# A minibinder for a MerR family regulator

The target is a MerR family transcriptional regulator from Stappiaceae, or possibly one domain of it. The site is a largely hydrophobic surface built from helices and neighbouring loops.

Target sequence: MKLLDIAEVSRQTGVAASTLRYYEEQGLIESMGRRGLKRLFEPNIALKLSFISLGKAAGFSLEDIKGMIGANGQPKISRDKLFERVAELDDQIKRLQKLREAVKHVAECPHPSHMDCGKFRRLLQIGTRRRPAKAGKPSTPRRSNAKP

Starting minibinder, 72 residues: ESMVEFALRMGEGLQGDDPEMARLFKLIRSGDYREALRLVRRLRRERYEKSDDEIERAAMRLFYFYVKFELQ

Here is the predicted structure of the unmutated complex.
């Protein structure tokens, strides 16, 4: 029932005070009042911070997460954004499946020279294609979140 | 409570076949928060504080704070 100052929120959640100030600056969280110079937050702020962390882990930007939280602090999960994320994940799955099969083929190749294996040569071509584009950059990885 | 519903649906999609996770989700959905709190504390300590899966850690933290604040 009692409001929490930023130090108490940080201690309960493990979120650094500087990150909490940043989230407030970006409109992701909002203080409810003040005790002197200290900002006070409602006790459920830890739940909201945990939702922000979950959204980030699921691959949403802070801007997307802000839209999901909604204007009145009630989360409003956009179905369109969720399906967009599903499509991005589908693409990542397809790429990983191709890579898995290529690596599996290399592992099953009886050698003695992998250069004699056509599928090994195709794996090398996949790797060269993943090098930074010449200059520009496209490719990449914007949605790509394939990099752990 | 859509934040909690989001987290529950994510967890059911990722971990719905795990009996202990299914029990946690059921306890939360049924409002058995004292038992849910005991279970989520144990699961965090035993399985998820050392997990490298950020989604699982974030979801478990959300469940913990939700259940804790519903009790207080």
């Amino acid at each position: 029932m009692k409001l929490l100052d930023i130090a108490e929120v940080s201690r309960q959640t493990g979120v650094a005070a500087s990150t909490l100030r940043y989230y407030e600056e970006q409109g992701l969280i909002e203080s409810m009042g003040r005790r002197g110079l200290k900002r006070l937050f409602e006790p459920n702020i830890a739940l909201k911070l945990s939702f922000i962390s979950l959204g980030k882990a699921a691959g949403f930007s802070l801007e997307d997460i802000k839209g999901m939280i909604g204007a009145n602090g009630q989360p409003k999960i956009s179905r369109d954004k969720l399906f967009e994320r599903v499509a991005e994940l589908d693409d990542q799955i397809k790429r990983l499946q191709k890579l898995r099969e290529a690596v599996k083929h290399v592992a099953e190749c009886p050698h003695p020279s992998h250069m004699d294996c056509g599928k090994f040569r195709r794996l090398l071509q996949i790797g060269t294609r993943r090098r930074p584009a010449k200059a520009g950059k496209p490719s990449t990885p914007r949605r790509s979140n394939a990099k752990p | 409570e859509s934040m909690v519903e989001f987290a529950l649906r994510m967890g059911e999609g990722l971990q719905g076949d795990d009996p202990e996770m299914a029990r946690l989700f059921k306890l939360i959905r049924s409002g058995d928060y004292r038992e849910a709190l005991r279970l989520v504390r144990r699961l965090r300590r035993e399985r998820y504080e050392k997990s490298d899966d950020e989604i699982e850690r974030a979801a478990m933290r959300l469940f913990y704070f939700y259940v804790k604040f519903e009790l207080q």

None of these binders has been made or assayed, so all structures and binding effects are predictions.

At the start, the binder's helix 4 lays Ile55, Ala58, Leu62, Phe65, Tyr66 and Phe69 along the target from Pro43 to Ala58. From helix 1, Met3 and Phe6 converge on target Phe51. Each variant is built on the parent sequence, meaning the best design so far, and all mutations are in the binder.

## Helix 4 and the helix 1 edge

The first mutation is Leu62→Phe, where the leucine rests against target Leu47, Ser50 and Phe51. The predicted effect is positive, and Phe62 enters the parent sequence. The ring keeps the same partners and probably fills the space among them more fully. Helix 1 also adjusts: Met3 reaches target Ile69, and Phe6 trades target Leu54 and Ile77 for Phe60 and Met68.

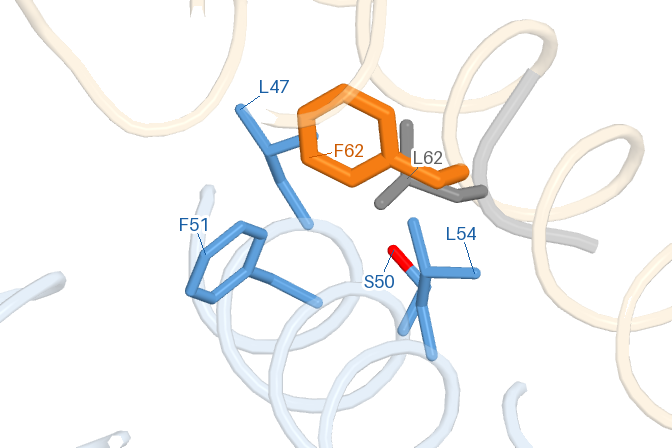
Leu62→Phe, with the old side chain gray, the new one orange, and target Leu47, Ser50, Phe51 and Leu54 blue. Here and below, any dashes link polar atoms that lie close in one sampled model; the description keeps to bonds found in a majority of the models.

Phe69→Met replaces a ring lying against target Asn44 and Leu47. The variant is level with the parent sequence in silico and is not kept. Methionine holds only target Leu47, suggesting that this end of helix 4 can manage without an aromatic.

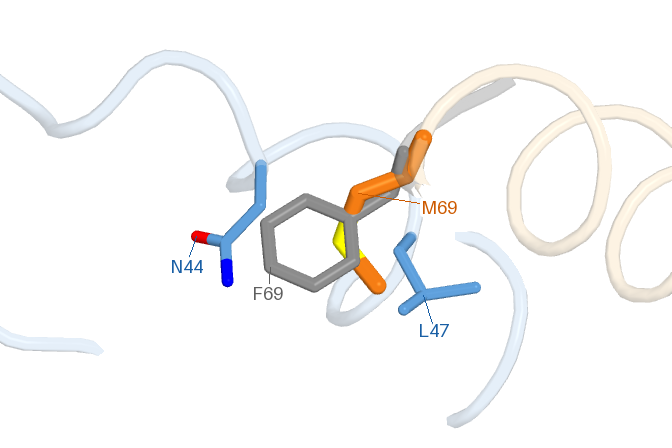
Phe69→Met beside target Asn44 and Leu47.

On helix 1, Phe6→Lys changes the residue nestled among target Phe51, Phe60 and Met68. The predicted effect is strongly negative, and the binder can no longer be placed reliably. The likely cost is putting a charge into a hydrophobic patch while removing the ring that covers it.

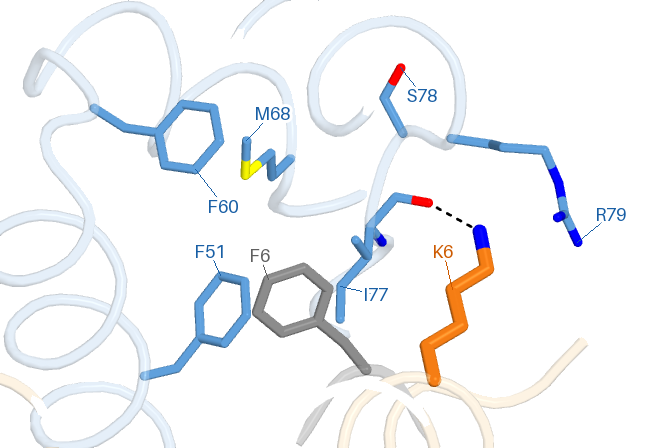
Phe6→Lys with target Phe51, Phe60, Met68 and Ile77.

Glu1→Ser and Ile55→His come together; the glutamate grazes target Lys76, and the isoleucine leans on target Ala57. The predicted effect is neutral, so neither is retained. Ser1 finds no lasting partner, while His55 hydrogen-bonds to the backbone of target Ala57 and Ala58. Those bonds may only repay the cost of displacing water.

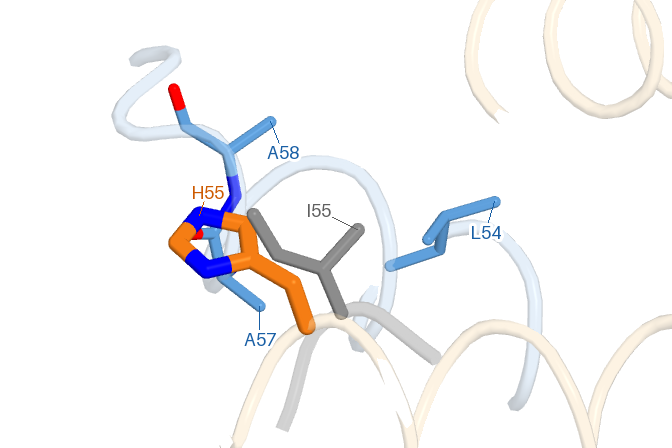
Ile55→His near target Leu54, Ala57 and Ala58.

## Along the target helix from Ala46 to Ala58

Phe62→Ala is paired with Phe65→Trp. In the parent sequence, Phe62 meets target Leu47, Ser50 and Phe51, and Phe65 covers target Ala46 and Leu47. The pair makes little difference in silico and is set aside. Ala62 hardly reaches the target, whereas Trp65 adds target Gln12. A gain at one position may offset a loss at the other, but neither mutation is tried alone.

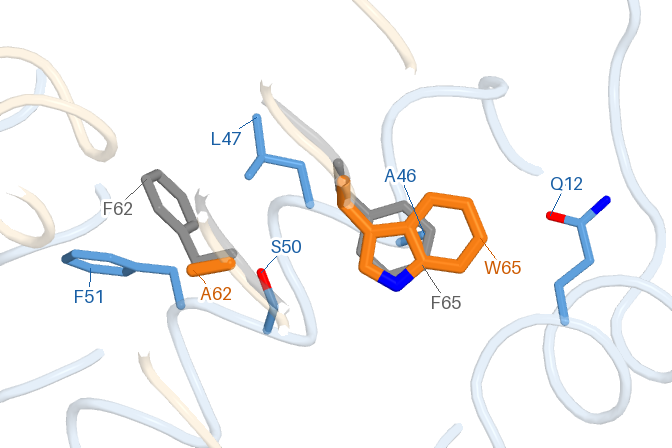
Phe62→Ala and Phe65→Trp against target Gln12, Ala46, Leu47, Ser50 and Phe51.

Phe62→Trp enlarges the ring that faces target Leu47, Ser50 and Phe51. This variant underperforms by a wide margin in silico. The indole keeps those neighbours and even hydrogen-bonds to the backbone of target Leu47, but binder Met3, Phe6 and Phe65 lose target Ile69, Phe60 and Leu47, respectively. Its bulk seems to disturb the surrounding packing.

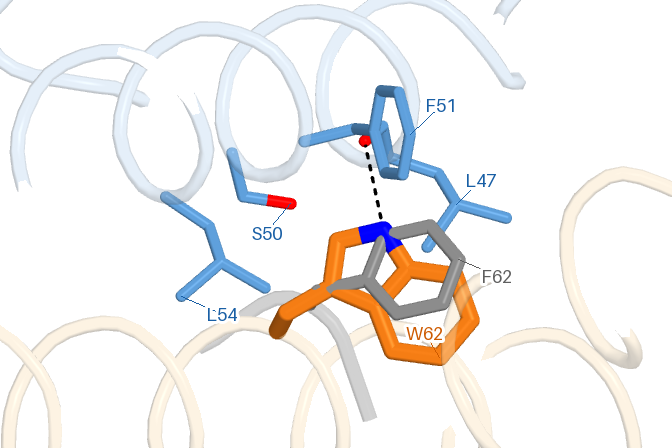
Phe62→Trp among target Leu47, Ser50, Phe51 and Leu54.

Next come Ile55→Leu, at the contact with target Ala57, and Ala59→Pro, where the alanine brushes target Leu54. Their predicted effect is negative. Both new residues sit against those same partners, but binder Glu54 loses target Ala57 and binder Tyr66 loses target Leu47. Proline lacks the amide hydrogen a helix needs and may distort helix 4, though the leucine could contribute too.

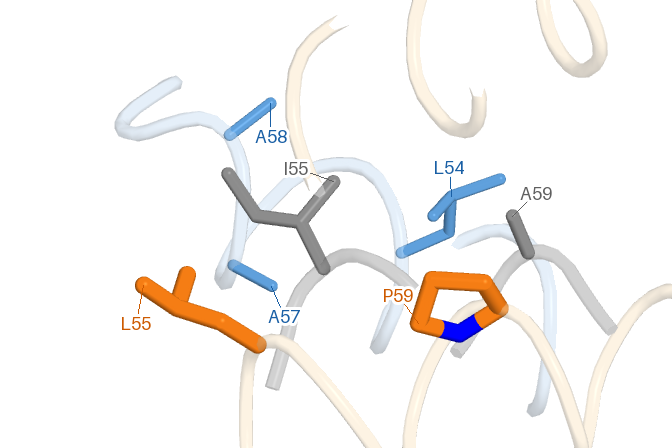
Ile55→Leu and Ala59→Pro near target Leu54, Ala57 and Ala58.

Ala58→Val puts a branched side chain where the binder's methyl group meets target Leu54. In silico it underperforms severely, with no dependable binding mode. The helices probably approach too closely here to admit a valine.

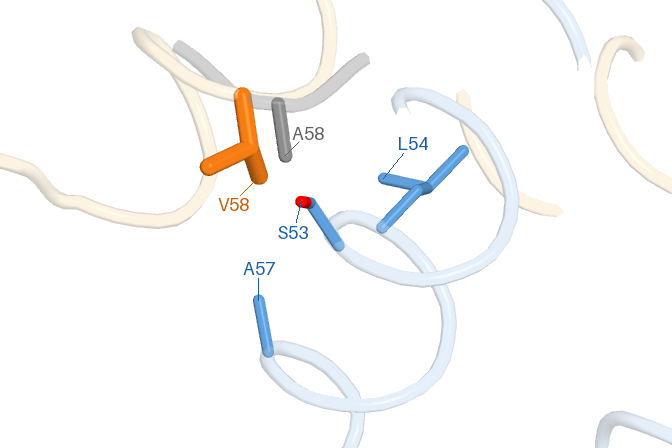
Binder Ala58→Val facing target Ser53, Leu54 and Ala57.

Met3→Phe and Phe69→Leu are combined. The methionine touches target Leu47, Phe51 and Ile69, and the ring at binder position 69 touches target Asn44 and Leu47. The predicted effect is negative. Phe3 keeps the methionine's partners, while Leu69 holds only target Asn44. Either a stiffer residue at position 3 or poorer cover of target Leu47 could be responsible.

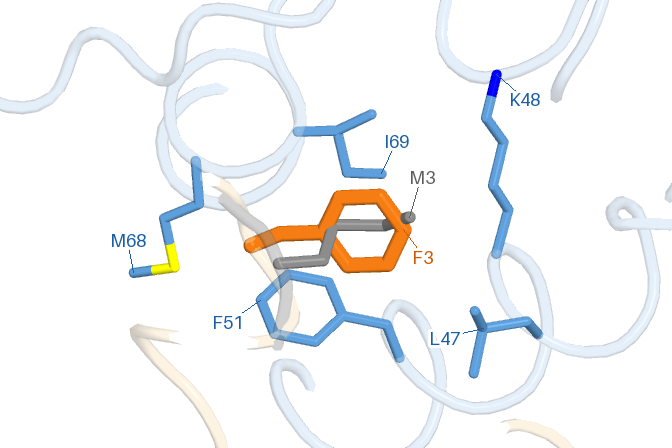
Met3→Phe with target Leu47, Lys48, Phe51, Met68 and Ile69.

## Around target Ser50, Phe51 and Leu54

Arg61→Ser shortens a side chain that only skims target Thr13 and Ser50. The prediction is essentially unchanged, and the parent sequence stands. Serine stays at the fringe of target Ser50, so the arginine appears dispensable.

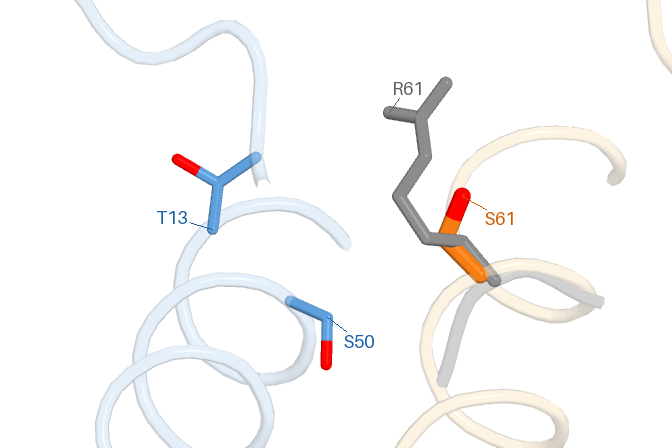
Arg61→Ser near target Thr13 and Ser50.

Phe6→Val substitutes a smaller hydrophobic residue for the ring contacting target Phe51, Phe60 and Met68. The variant underperforms in silico. Valine reaches only target Phe51. Taken with the lysine result, this suggests that position 6 needs reach as well as hydrophobicity.

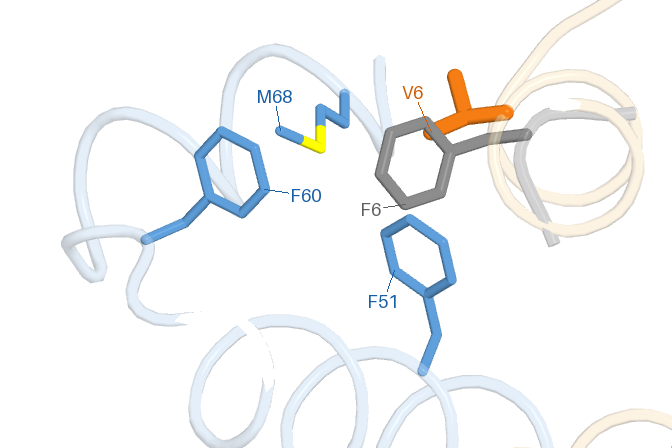
Phe6→Val beside target Phe51, Phe60 and Met68.

Glu54→Asp alters a contact with target Ala57, and the accompanying Phe62→Asn alters the one with target Leu47, Ser50 and Phe51. The predicted effect is sharply negative, and no convincing complex emerges. A polar amide in the hydrophobic centre is a plausible cause, although both new residues are also poorer helix formers.

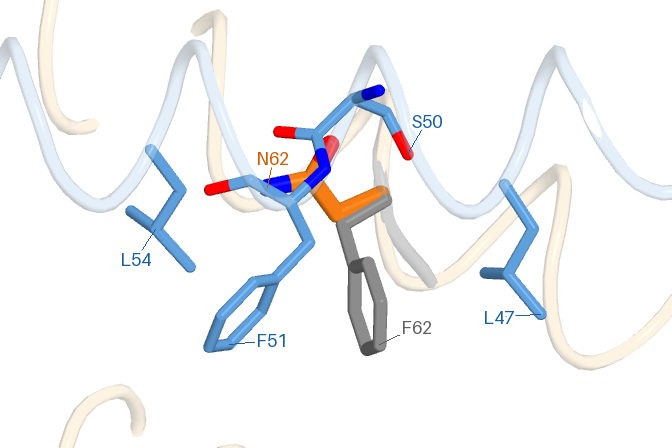
Phe62→Asn, overlaid on the parent sequence's pose, with target Leu47, Ser50, Phe51 and Leu54.

Glu1→Asp and Ala59→Val change residues in glancing contact with target Lys76 and Leu54, respectively. The computed result is a tie, and neither is carried forward. Asp1 has no stable partner, and Val59 settles against target Leu54, apparently to little benefit.

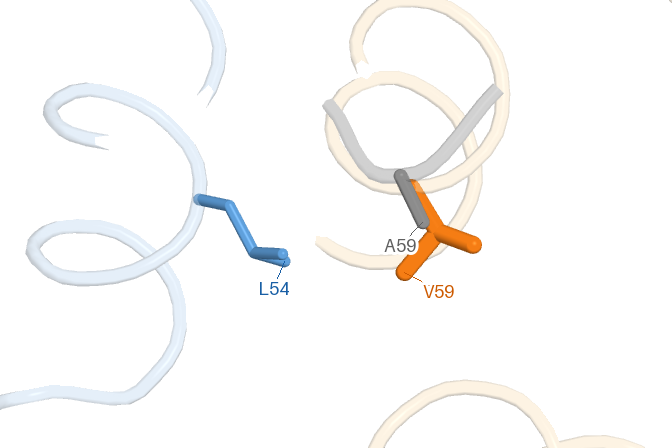
Ala59→Val next to target Leu54.

Arg61→Asn returns to the residue at the margin of target Thr13 and Ser50. This variant outperforms in silico and becomes the parent sequence. Asn61 itself only grazes target Ser50, but binder Phe6 regains target Leu54 and Ile77. The effect may be an indirect reseating of the binder; the local contacts do not explain why asparagine differs from serine.

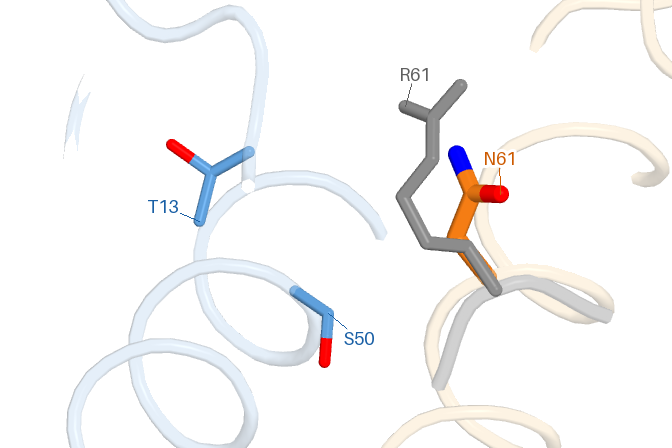
Arg61→Asn near target Thr13 and Ser50.

## A binder loop and the central patch

Asp17→Glu lengthens a loop residue that has no persistent contact with the target. The predicted effect is negative. Glu17 is equally unengaged, yet binder Phe6 loses target Leu54 and Ile77. Nothing in the contacts shows how the loop would cause this.

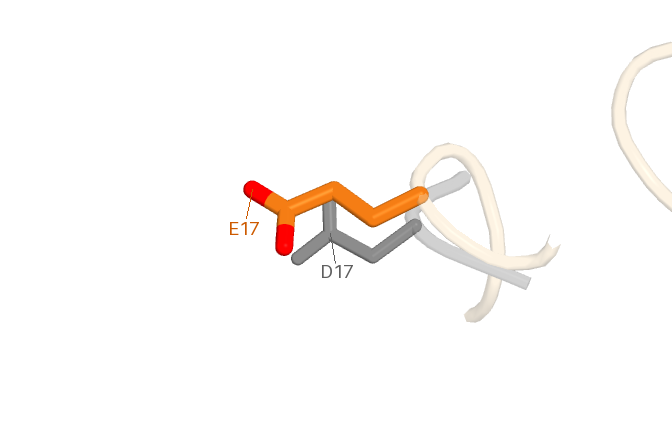
Asp17→Glu, with no target residue near enough to show.

Phe62→Leu and Phe69→Met replace two rings, the first on target Leu47, Ser50 and Phe51, the second on target Asn44 and Leu47. Together they underperform in silico. Leu62 keeps the same neighbours, and Met69 retains only target Asn44. The result fits the earlier preference for phenylalanine over leucine at 62, without isolating it.

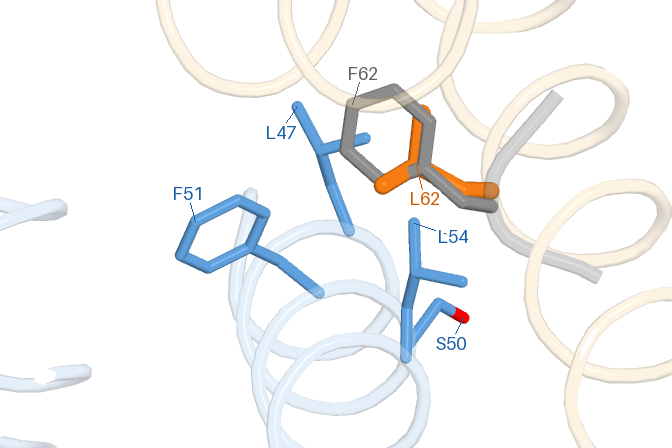
Phe62→Leu among target Leu47, Ser50, Phe51 and Leu54.

Ala7→Met extends a helix 1 residue that just reaches target Leu54. The predicted effect is large and negative. Met7 lodges against target Phe51 and Leu54, while binder Phe6 loses target Leu54 and Phe60. The methionine probably crowds its neighbour out of a more valuable position.

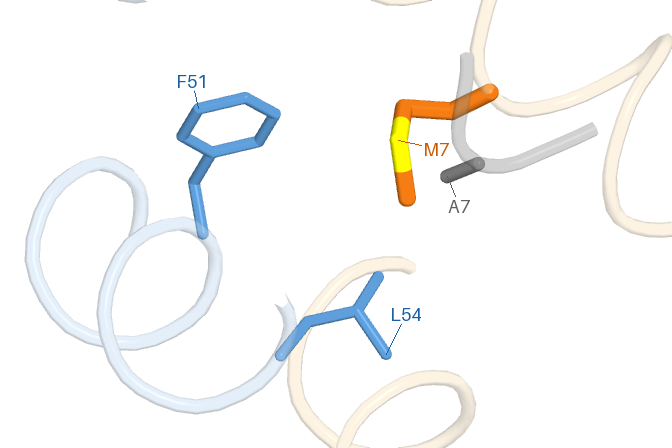
Ala7→Met against target Phe51 and Leu54.

## The N-terminus and the far end of helix 4

Glu1→Met is combined with Phe69→Met. In the current parent sequence Glu1 has no steady partner, and Phe69 lies on target Asn44 and Leu47. The pair outperforms in silico, and both mutations are kept. Met69 preserves the ring's contacts, Met1 engages target Ile77 and Leu82, and binder Phe6 also reaches that leucine. Since Phe69→Met alone is neutral on an earlier parent sequence, a hydrophobic patch extended by Met1 is the likelier explanation, though Glu1→Met is never tried separately.

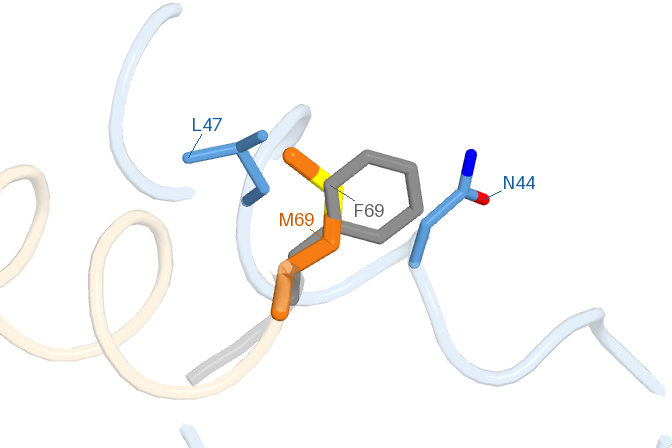
Phe69→Met beside target Asn44 and Leu47.

Met1→Phe changes the residue on target Ile77 and Leu82, while Phe65→Ile changes the one spanning target Thr13, Ala46 and Leu47. Their combined predicted effect is negative. Phe1 merely brushes target Ile77, Ile65 falls short of target Thr13, and binder Phe6 loses target Leu54 and Leu82. Packing seems to loosen at both ends, so either mutation may be at fault.

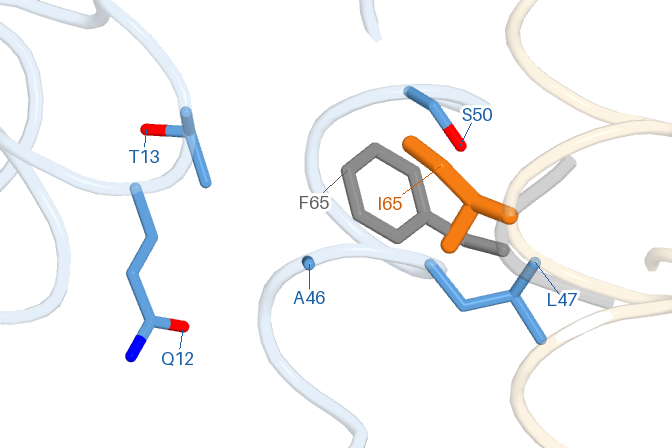
Phe65→Ile with target Gln12, Thr13, Ala46, Leu47 and Ser50.

## The interface as a whole

The best design carries Glu1→Met, Arg61→Asn, Leu62→Phe and Phe69→Met. It far outperforms the starting binder in silico, and its interface is predicted with confidence.

Best sequence: MSMVEFALRMGEGLQGDDPEMARLFKLIRSGDYREALRLVRRLRRERYEKSDDEIERAAMNFFYFYVKMELQ

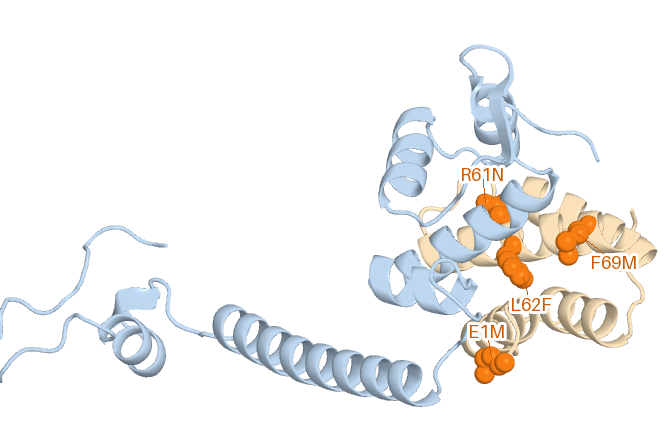
The whole complex, with the target pale blue, the binder pale orange and side chains that differ from the start as orange spheres.

The predictions favor a binder that covers target Leu47, Phe51 and Leu54 with closely fitted hydrophobic side chains. Two binder phenylalanines form the centre: Phe6 spans target Phe51, Leu54, Phe60, Ile77 and Leu82, and Phe62 sits on target Leu47, Ser50 and Phe51. At position 62, phenylalanine is preferred to leucine or tryptophan, although alanine is tolerated alongside Trp65.

Around that centre, the favored binder has flexible methionines at 1 and 3, an aromatic at 65, and methionine or phenylalanine at 69. Its Tyr66 adds cover on target Leu47, its Glu54 and Ile55 rest on target Ala57, and asparagine is preferred at the peripheral position 61.

The predictions argue for keeping binder positions 7 and 58 small, and against a charged or short residue at 6, tryptophan at 62, or glutamate at 17. Less certainly, since each comes with a second mutation, they also disfavor asparagine at 62 and proline within helix 4. Above all, they warn against bulk that gains a contact at the expense of the packing around binder Phe6.